Client: The target is a DUF3168 domain-containing protein from Corynebacterium: MTDQRWGFPAHDDVVMNLLEDTFDTELVWVGSWEPDQDTADEYLATVIVTDNGYNTIDEERWATVEIEVQAEKRADAKRLAAEVATVLNALPGRDVRGVLVDDVVENTGPRMVGDIDHTKRTYGMVYTLAFRKQIVEGD

The starting nanobody, numbered sequentially, is: QVQLVESGGGLVQPGRSLRLSCAASGYAVSRITMAWYRQAPGKQRELVASIYKNGITNYADSVKGRFTISRDNGKNTVYLQMNSLKPEDTAVYYCNVFLTDYWGQGTQVTVSS

In silico complex, binder last:
């Protein structure tokens, strides 16, 4: 479905598209749900972008994503999380594949998340993106 | 096999410029994030600059405005243009493919009167 409509973009898709345009997707898996173990093991790192809801007031939508970065080595997870934060914080006033992002708020910067399973190291972060209504692709 | 070869280092006077090159094989530089690091004697290796797949760049505060990272996809090479060099820029400079253990051998940059 490629019909255009006047509305708000799917914020998790916008973030995933940004990350796919930023990093080598043969090395870094990007998705909106946790991949199974076999899939995750094929990559140096995984980035999970979770829709954490939004508020809409008039013509503005403030939409939140949770982002988890996982890698075998803690230093790699920390490094990738910092680069994700860098590109998100640079996003205000830019577009992602034609979708304009008006503002970005860092609610929680990268932090290590406790993990009972020590095969992967996890960093989590939370960002809110602001959108105006705009022409977006349909469902 | 990924191989990275740095070149372009040398001895220069303060205020002068150098351009470092990182020739890559085994990976297309257009598909990956490349970074320059440096290590001065007795110090830890520090990030200098990154260039992402989509062309966005990032710089350490100490070099911002003076150094420029760029790439030439046709030559499969990443560059670090270093202008207004200072004695504190003296270090061995390394290129790295982000998230990997692929490092070059390093190239020495010495800035002294």
């Amino acid at each position: 479905m490629t019909d255009q409509r006047w509305g708000f973009p799917a914020h998790d898709d916008v973030v995933m598209n940004l990350l796919e345009d930023t990093f080598d997707t043969e090395l870094v898996w990007v998705g909106s749900w946790e991949p199974d173990q076999d899939t995750a093991d094929e990559y140096l790192a995984t980035v999970i972008v979770t829709d954490n809801g939004y508020n809409t007031i008039d013509e503005e939508r403030w939409a939140t994503v949770e982002i988890e970065v996982q890698a075998e080595k803690r230093a790699d997870a920390k490094r990738l999380a910092a680069e994700v934060a860098t590109v998100l914080n640079a996003l205000p006033g830019r577009d992602v594949r034609g979708v304009l992002v008006d503002d970005v708020v860092e609610n929680t910067g990268p932090r290590m998340v406790g993990d009972i399973d020590h095969t992967k190291r996890t960093y989590g972060m939370v960002y809110t993106l602001a959108f105006r209504k705009q022409i977006v692709e349909g469902d | 096999q990924v191989q990275l070869v740095e070149s372009g280092g040398g001895l220069v006077q303060p205020g002068r410029s150098l351009r470092l090159s990182c020739a890559a094989s085994g990976y297309a530089v257009s598909r990956i994030t490349m970074a320059w690091y440096r290590q001065a004697p007795g110090k830890q290796r520090e990030l200098v600059a990154s260039i992402y797949k989509n062309g966005i760049t990032n710089y350490a505060d100490s070099v911002k405005g003076r150094f420029t990272i760029s790439r030439d996809n046709g030559k499969n090479t990443v560059y670090l243009q270093m202008n207004s060099l200072k004695p504190e820029d003296t270090a061995v400079y390394y290129c790295n493919v982000f998230l990997t253990d692929y490092w070059g051998q390093g190239t020495q940059v010495t800035v002294s009167s």

Consultant: All structures and binding effects here are model predictions, so experiments might show something different.

Client: After the framework-adjacent CDR2 substitution S50E, does predicted binding go down?

Consultant: Yes, it goes down. The binder's Ser50 only grazes the target's Glu83, and the glutamate design has no reliable pose to show why it suffers. The starting design remains the incumbent.

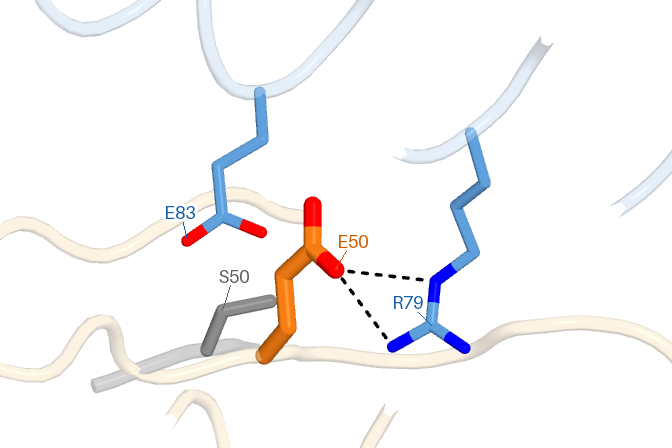
S50E near target Arg79 and Glu83, with the old side chain gray, the new one orange and target residues blue. Here and below, any dashes link polar atoms that lie close in one sampled model; the text counts only contacts that most of the models share.

Client: True or false: the F98S design is predicted to bind less tightly than the incumbent.

Consultant: False; it is roughly equal, and is not kept. In CDR3, Phe98 rests against target Phe23, Arg79, Leu80 and Glu83. Serine trades that packing for a hydrogen bond to Glu83, while binder Tyr52 loses its own bond to that residue and binder Ile56 settles against target Arg94. These shifts may cancel.

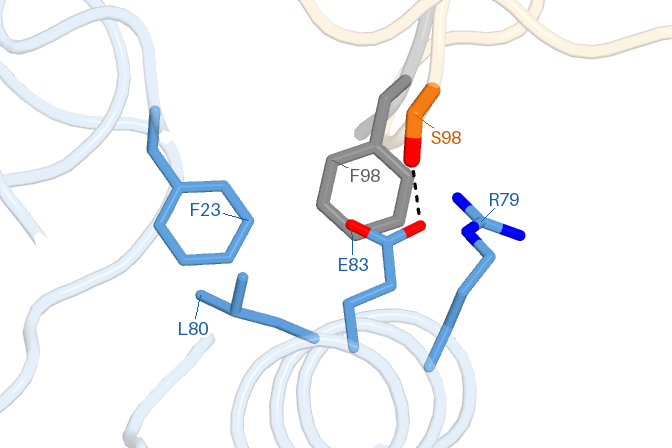
F98S with target Phe23, Arg79, Leu80 and Glu83.

Client: Which direction does predicted binding move with K53R?

Consultant: Downward, so Lys53 stays. This CDR2 lysine lies along target Asp21, Thr22 and Phe23 and hydrogen-bonds to the backbone of Glu20 and Phe23. Arginine keeps the charge, but its broad tip may fit less well; the pose is too uncertain to tell.

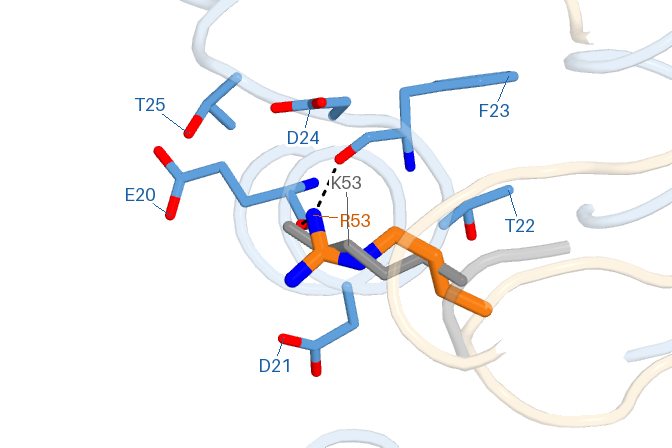
K53R with the target stretch from Glu20 to Thr25.

Client: With I32L and N54Q together, does computed binding fall?

Consultant: Yes, it falls, and both are dropped. Ile32 in CDR1 leans on target Asp24, while Asn54 in CDR2 hydrogen-bonds to target Thr22 and the backbone of Asp21. No dependable pose emerges, and neither substitution can be blamed individually.

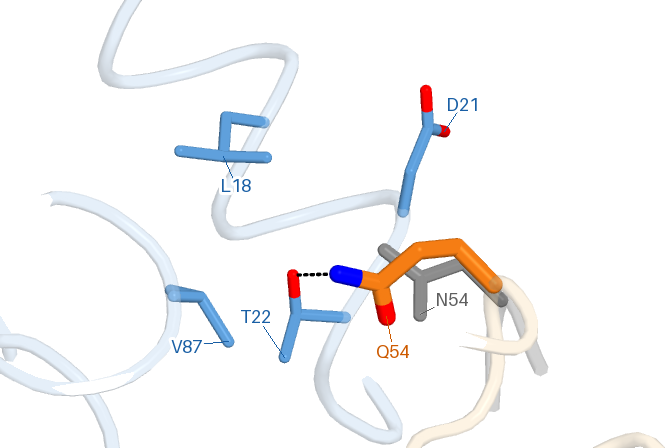
N54Q with target Leu18, Asp21, Thr22 and Val87.

Client: True or false: combining T33V and I56T weakens predicted binding.

Consultant: False; it tightens, giving a new incumbent. In CDR1, Thr33 only skims target Thr22 and Phe23, whereas valine, with a methyl replacing the hydroxyl, packs against Phe23. Binder position 56 stays marginal to target Arg94. The gain comes despite binder Tyr37 leaving target Arg79 and Asn54 losing its Thr22 bond. Better nonpolar packing is plausible, but credit belongs to the pair.

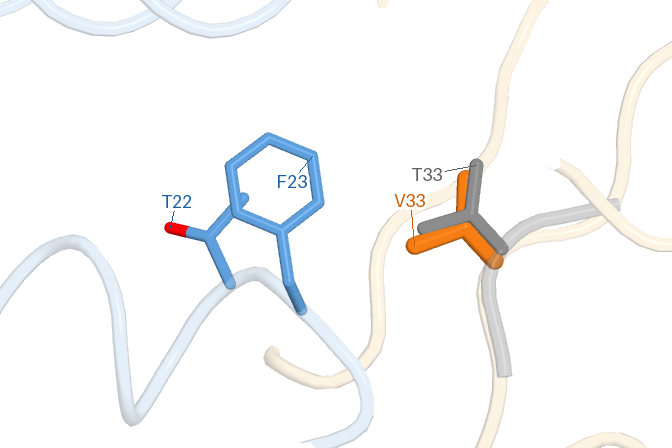
T33V with target Thr22 and Phe23.

Client: Which way does modelled binding go with L99N?

Consultant: Sharply downward, so Leu99 stays. This CDR3 leucine nestles against target Asp76 and Leu80. Asparagine is similar in size but polar, and probably suits the surface of Leu80 poorly, although its placement is unresolved.

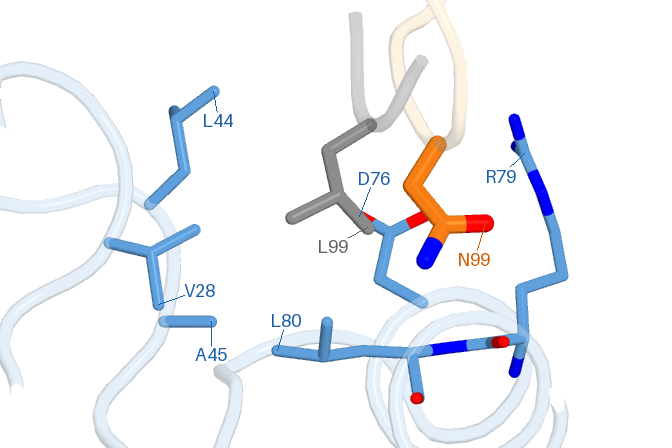
L99N laid onto the earlier design's pose, with target Val28, Leu44, Ala45, Asp76, Arg79 and Leu80.

Client: After Y52G, does predicted binding go down?

Consultant: Yes, a long way, and the design is discarded. Tyr52 in CDR2 packs against target Thr22, Glu83 and Val87 and hydrogen-bonds to Glu83. Glycine has no side chain for either job, which likely explains why no convincing pose forms.

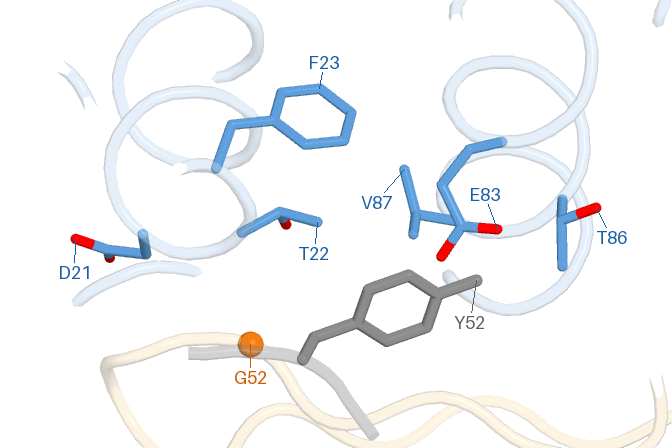
Y52G with target Asp21, Thr22, Phe23, Glu83, Thr86 and Val87.

Client: True or false: the design with V33N and F98Y is expected to bind less tightly.

Consultant: True, far less tightly, so neither is kept. Binder Val33 and Phe98 both touch target Phe23, and both substitutions bring polar groups toward that ring. That may be costly, but the pose is unreliable and their effects cannot be separated.

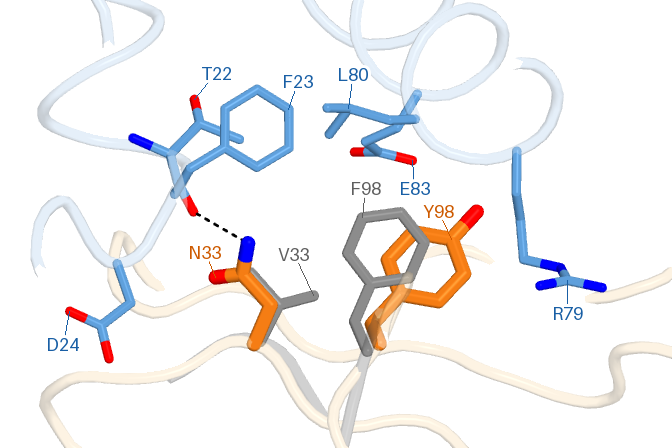
F98Y and V33N with target Thr22, Phe23, Asp24, Arg79, Leu80 and Glu83.

Client: Which direction does predicted binding move with T56W?

Consultant: Upward, and this becomes the incumbent. Thr56 in CDR2 hardly reaches target Arg94, but tryptophan spreads across Leu18, Val87, Ala90, Leu91 and Arg94. Its large ring appears to cover a mostly hydrophobic patch that threonine leaves unused.

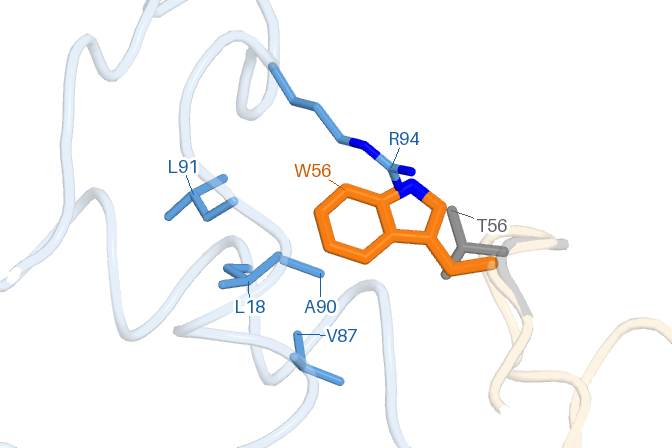
T56W with target Leu18, Val87, Ala90, Leu91 and Arg94.

Client: Does computed binding drop after Y27K?

Consultant: No, it rises instead, and Lys27 is carried forward. Tyr27 in CDR1 merely brushes target Asp24 and Leu27, whereas lysine forms salt bridges with Asp24 and Glu26, so a positive charge seems to suit this acidic loop. Binder Asn54 also regains its Thr22 bond, and Leu99 reaches target Leu44.

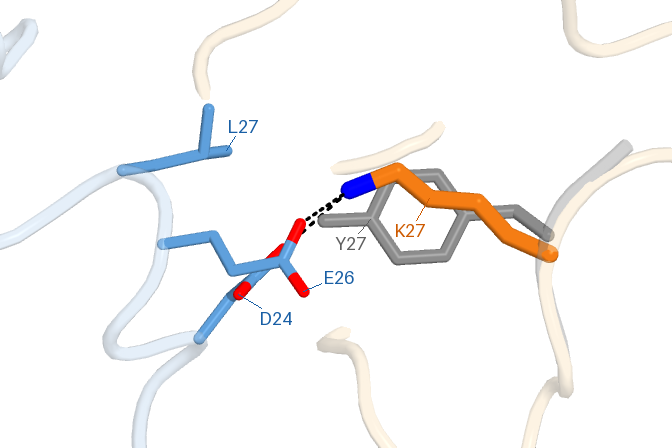
Y27K with target Asp24, Glu26 and Leu27.

Client: True or false: R31S loosens predicted binding.

Consultant: False; it is about equal, and the incumbent stands. In CDR1, Arg31 starts out salt-bridged to target Asp24 and Glu26, but in this incumbent it only grazes Asp24. Serine does likewise, so little seems lost.

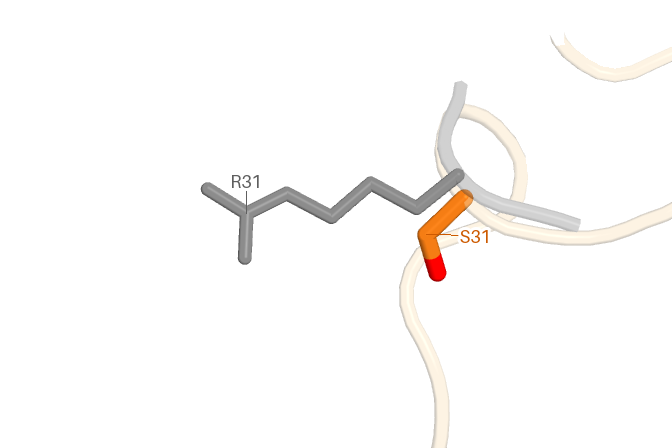
R31S, with no target residue close enough to draw.

Client: Where does modelled binding go with L99D?

Consultant: Steeply downward, so it is dropped. Binder Leu99's packing against target Leu44, Asp76 and Leu80 gives way to contact with Leu27 alone, and binder Ile32 loses target Asp24. As with asparagine, a polar group seems unwelcome among these leucines, and nearby Asp76 may also repel the charge.

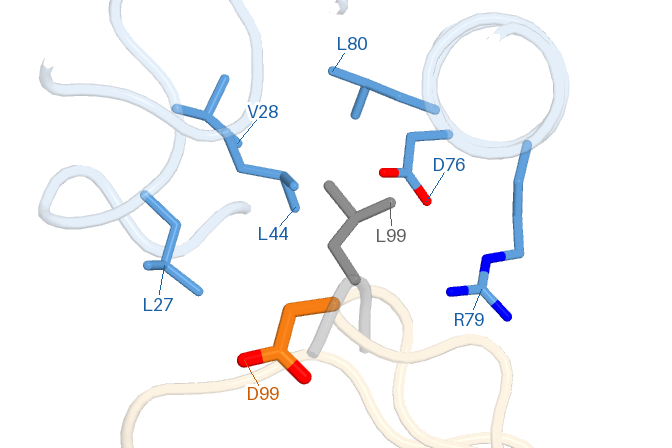
L99D with target Leu27, Val28, Leu44, Asp76, Arg79 and Leu80.

Client: After Y52T, does predicted binding go down?

Consultant: Yes, greatly, so Tyr52 stays. Threonine keeps target Thr22 but loses Phe23, Glu83 and Val87. Binder Ser50 picks up a hydrogen bond to Glu83, while Asn54 loses its Thr22 bond and Leu99 slips off Leu44. Together with the glycine result, this suggests that the ring's reach matters.

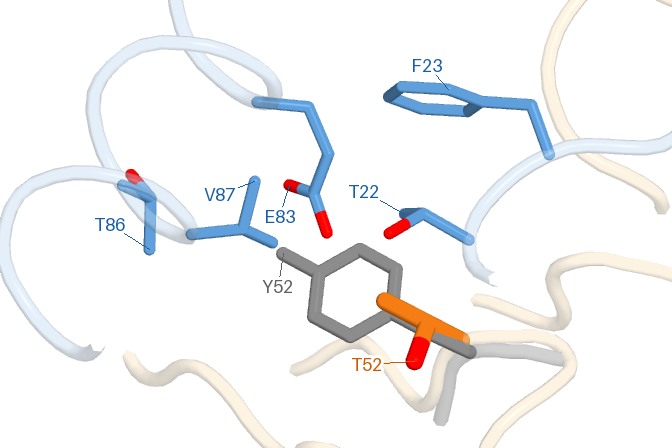
Y52T with target Thr22, Phe23, Glu83, Thr86 and Val87.

Client: True or false: the R31K design is predicted to bind less tightly.

Consultant: False; it is roughly level and is not adopted. Lysine, like arginine and serine, scarcely meets target Asp24, so this binder position appears tolerant.

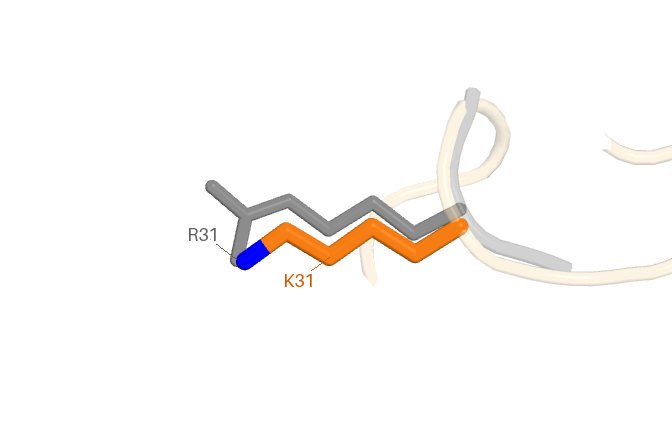
R31K, with no target residue near enough to show.

Client: Which direction does computed binding move with K53L?

Consultant: Nowhere much, and the incumbent stands. Leucine loses lysine's hydrogen bonds to target Glu20 and Phe23, but keeps the backbone bond to Thr22 and packs along Thr22, Phe23 and Asp24. Binder Arg31 gains a salt bridge to Asp24, while Lys27 loses Glu26, Ile32 loses Asp24 and Leu99 loses Leu44. Charge at position 53 therefore seems dispensable.

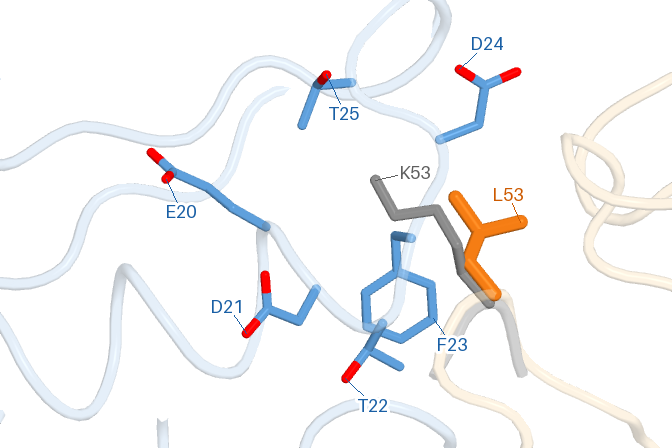
K53L with the target stretch from Glu20 to Thr25.

Client: With S50E on the present incumbent, does predicted binding go down?

Consultant: No, it goes up, and Glu50 is kept. The contacts do not explain this: where serine grazes target Glu83, glutamate puts a like charge beside it, and binder Asn54 loses its Thr22 bond. The same substitution hurts the starting design, so its effect evidently depends on the surrounding sequence.

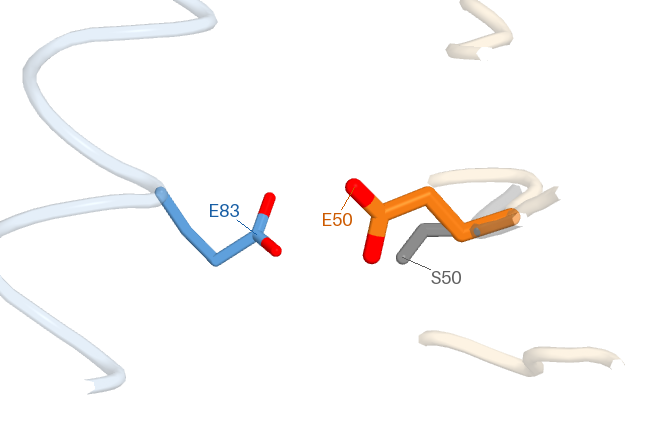
S50E with target Glu83.

Client: True or false: L99F weakens modelled binding.

Consultant: False; it is about the same, so leucine stays. Phenylalanine retains target Leu44, Asp76 and Leu80 and adds Val28 and Ala45, while binder Tyr52 stops packing against Glu83. The site seems to accept either hydrophobic side chain without rewarding extra bulk.

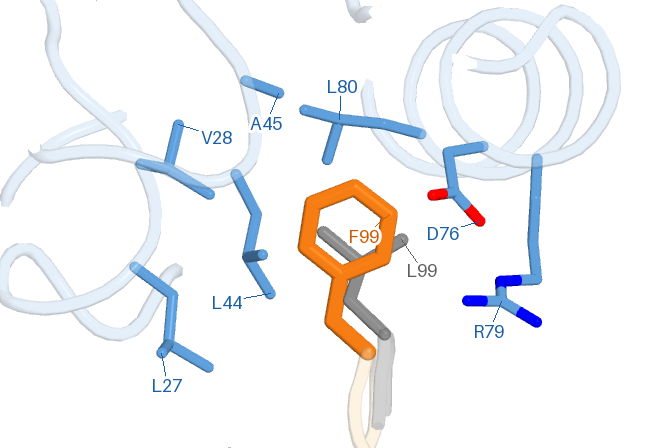
L99F with target Leu27, Val28, Leu44, Ala45, Asp76, Arg79 and Leu80.

Client: Which way does predicted binding move with K53R and N54K together?

Consultant: Far downward, and both are dropped. Arg53 keeps lysine's hydrogen bonds and adds a salt bridge to target Asp21, but stops packing against Thr22 and Phe23. Lys54 keeps asparagine's Asp21 contacts, and binder Tyr52 loses its Glu83 packing. K53R alone hurts the starting design, so it may contribute, but the share due to N54K is unknown.

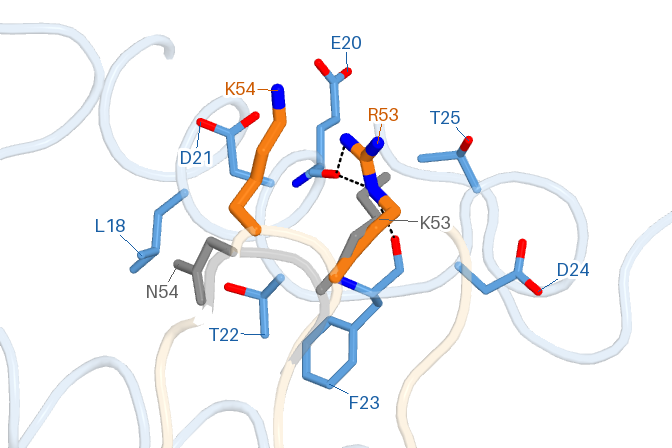
K53R and N54K with target Leu18 and the stretch from Glu20 to Thr25.

Client: Which design is best overall?

Consultant: The incumbent carrying Y27K, T33V, S50E and I56W, the last by way of threonine. It is predicted to bind far better than the start, with a confidently modelled interface.

Its sequence is: QVQLVESGGGLVQPGRSLRLSCAASGKAVSRIVMAWYRQAPGKQRELVAEIYKNGWTNYADSVKGRFTISRDNGKNTVYLQMNSLKPEDTAVYYCNVFLTDYWGQGTQVTVSS

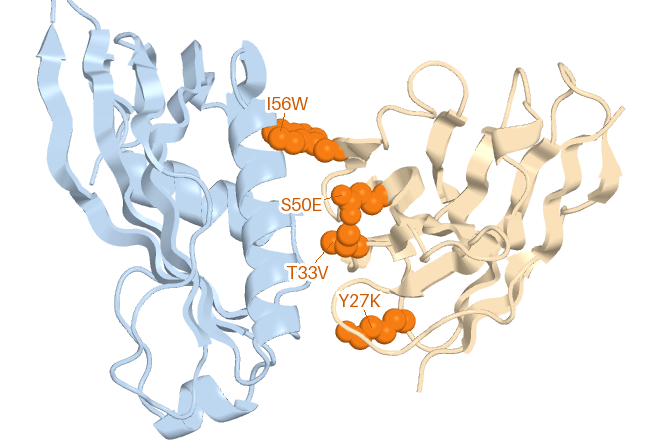
The final complex, with the target pale blue, the binder pale orange and side chains that differ from the start as orange spheres.

Client: What does this target want from a binder?

Consultant: The predictions favor Tyr52 spanning target Thr22, Phe23, Glu83 and Val87, tryptophan at 56 covering the patch around Leu18 and Leu91, and leucine or phenylalanine at 99 against Leu44 and Leu80. They also favor lysine at 27 for the target's acidic Asp24 and Glu26. Binder Val33 and Phe98 pack against target Phe23, though valine's benefit is not isolated and serine is tolerated at 98. Lys53 and Asn54 hold the target backbone around Asp21 and Thr22, with leucine also acceptable at 53. Position 31 is flexible, and Glu50 helps only in the later design. The choices to avoid are small residues at 52, polar or acidic ones at 99, and arginine at 53.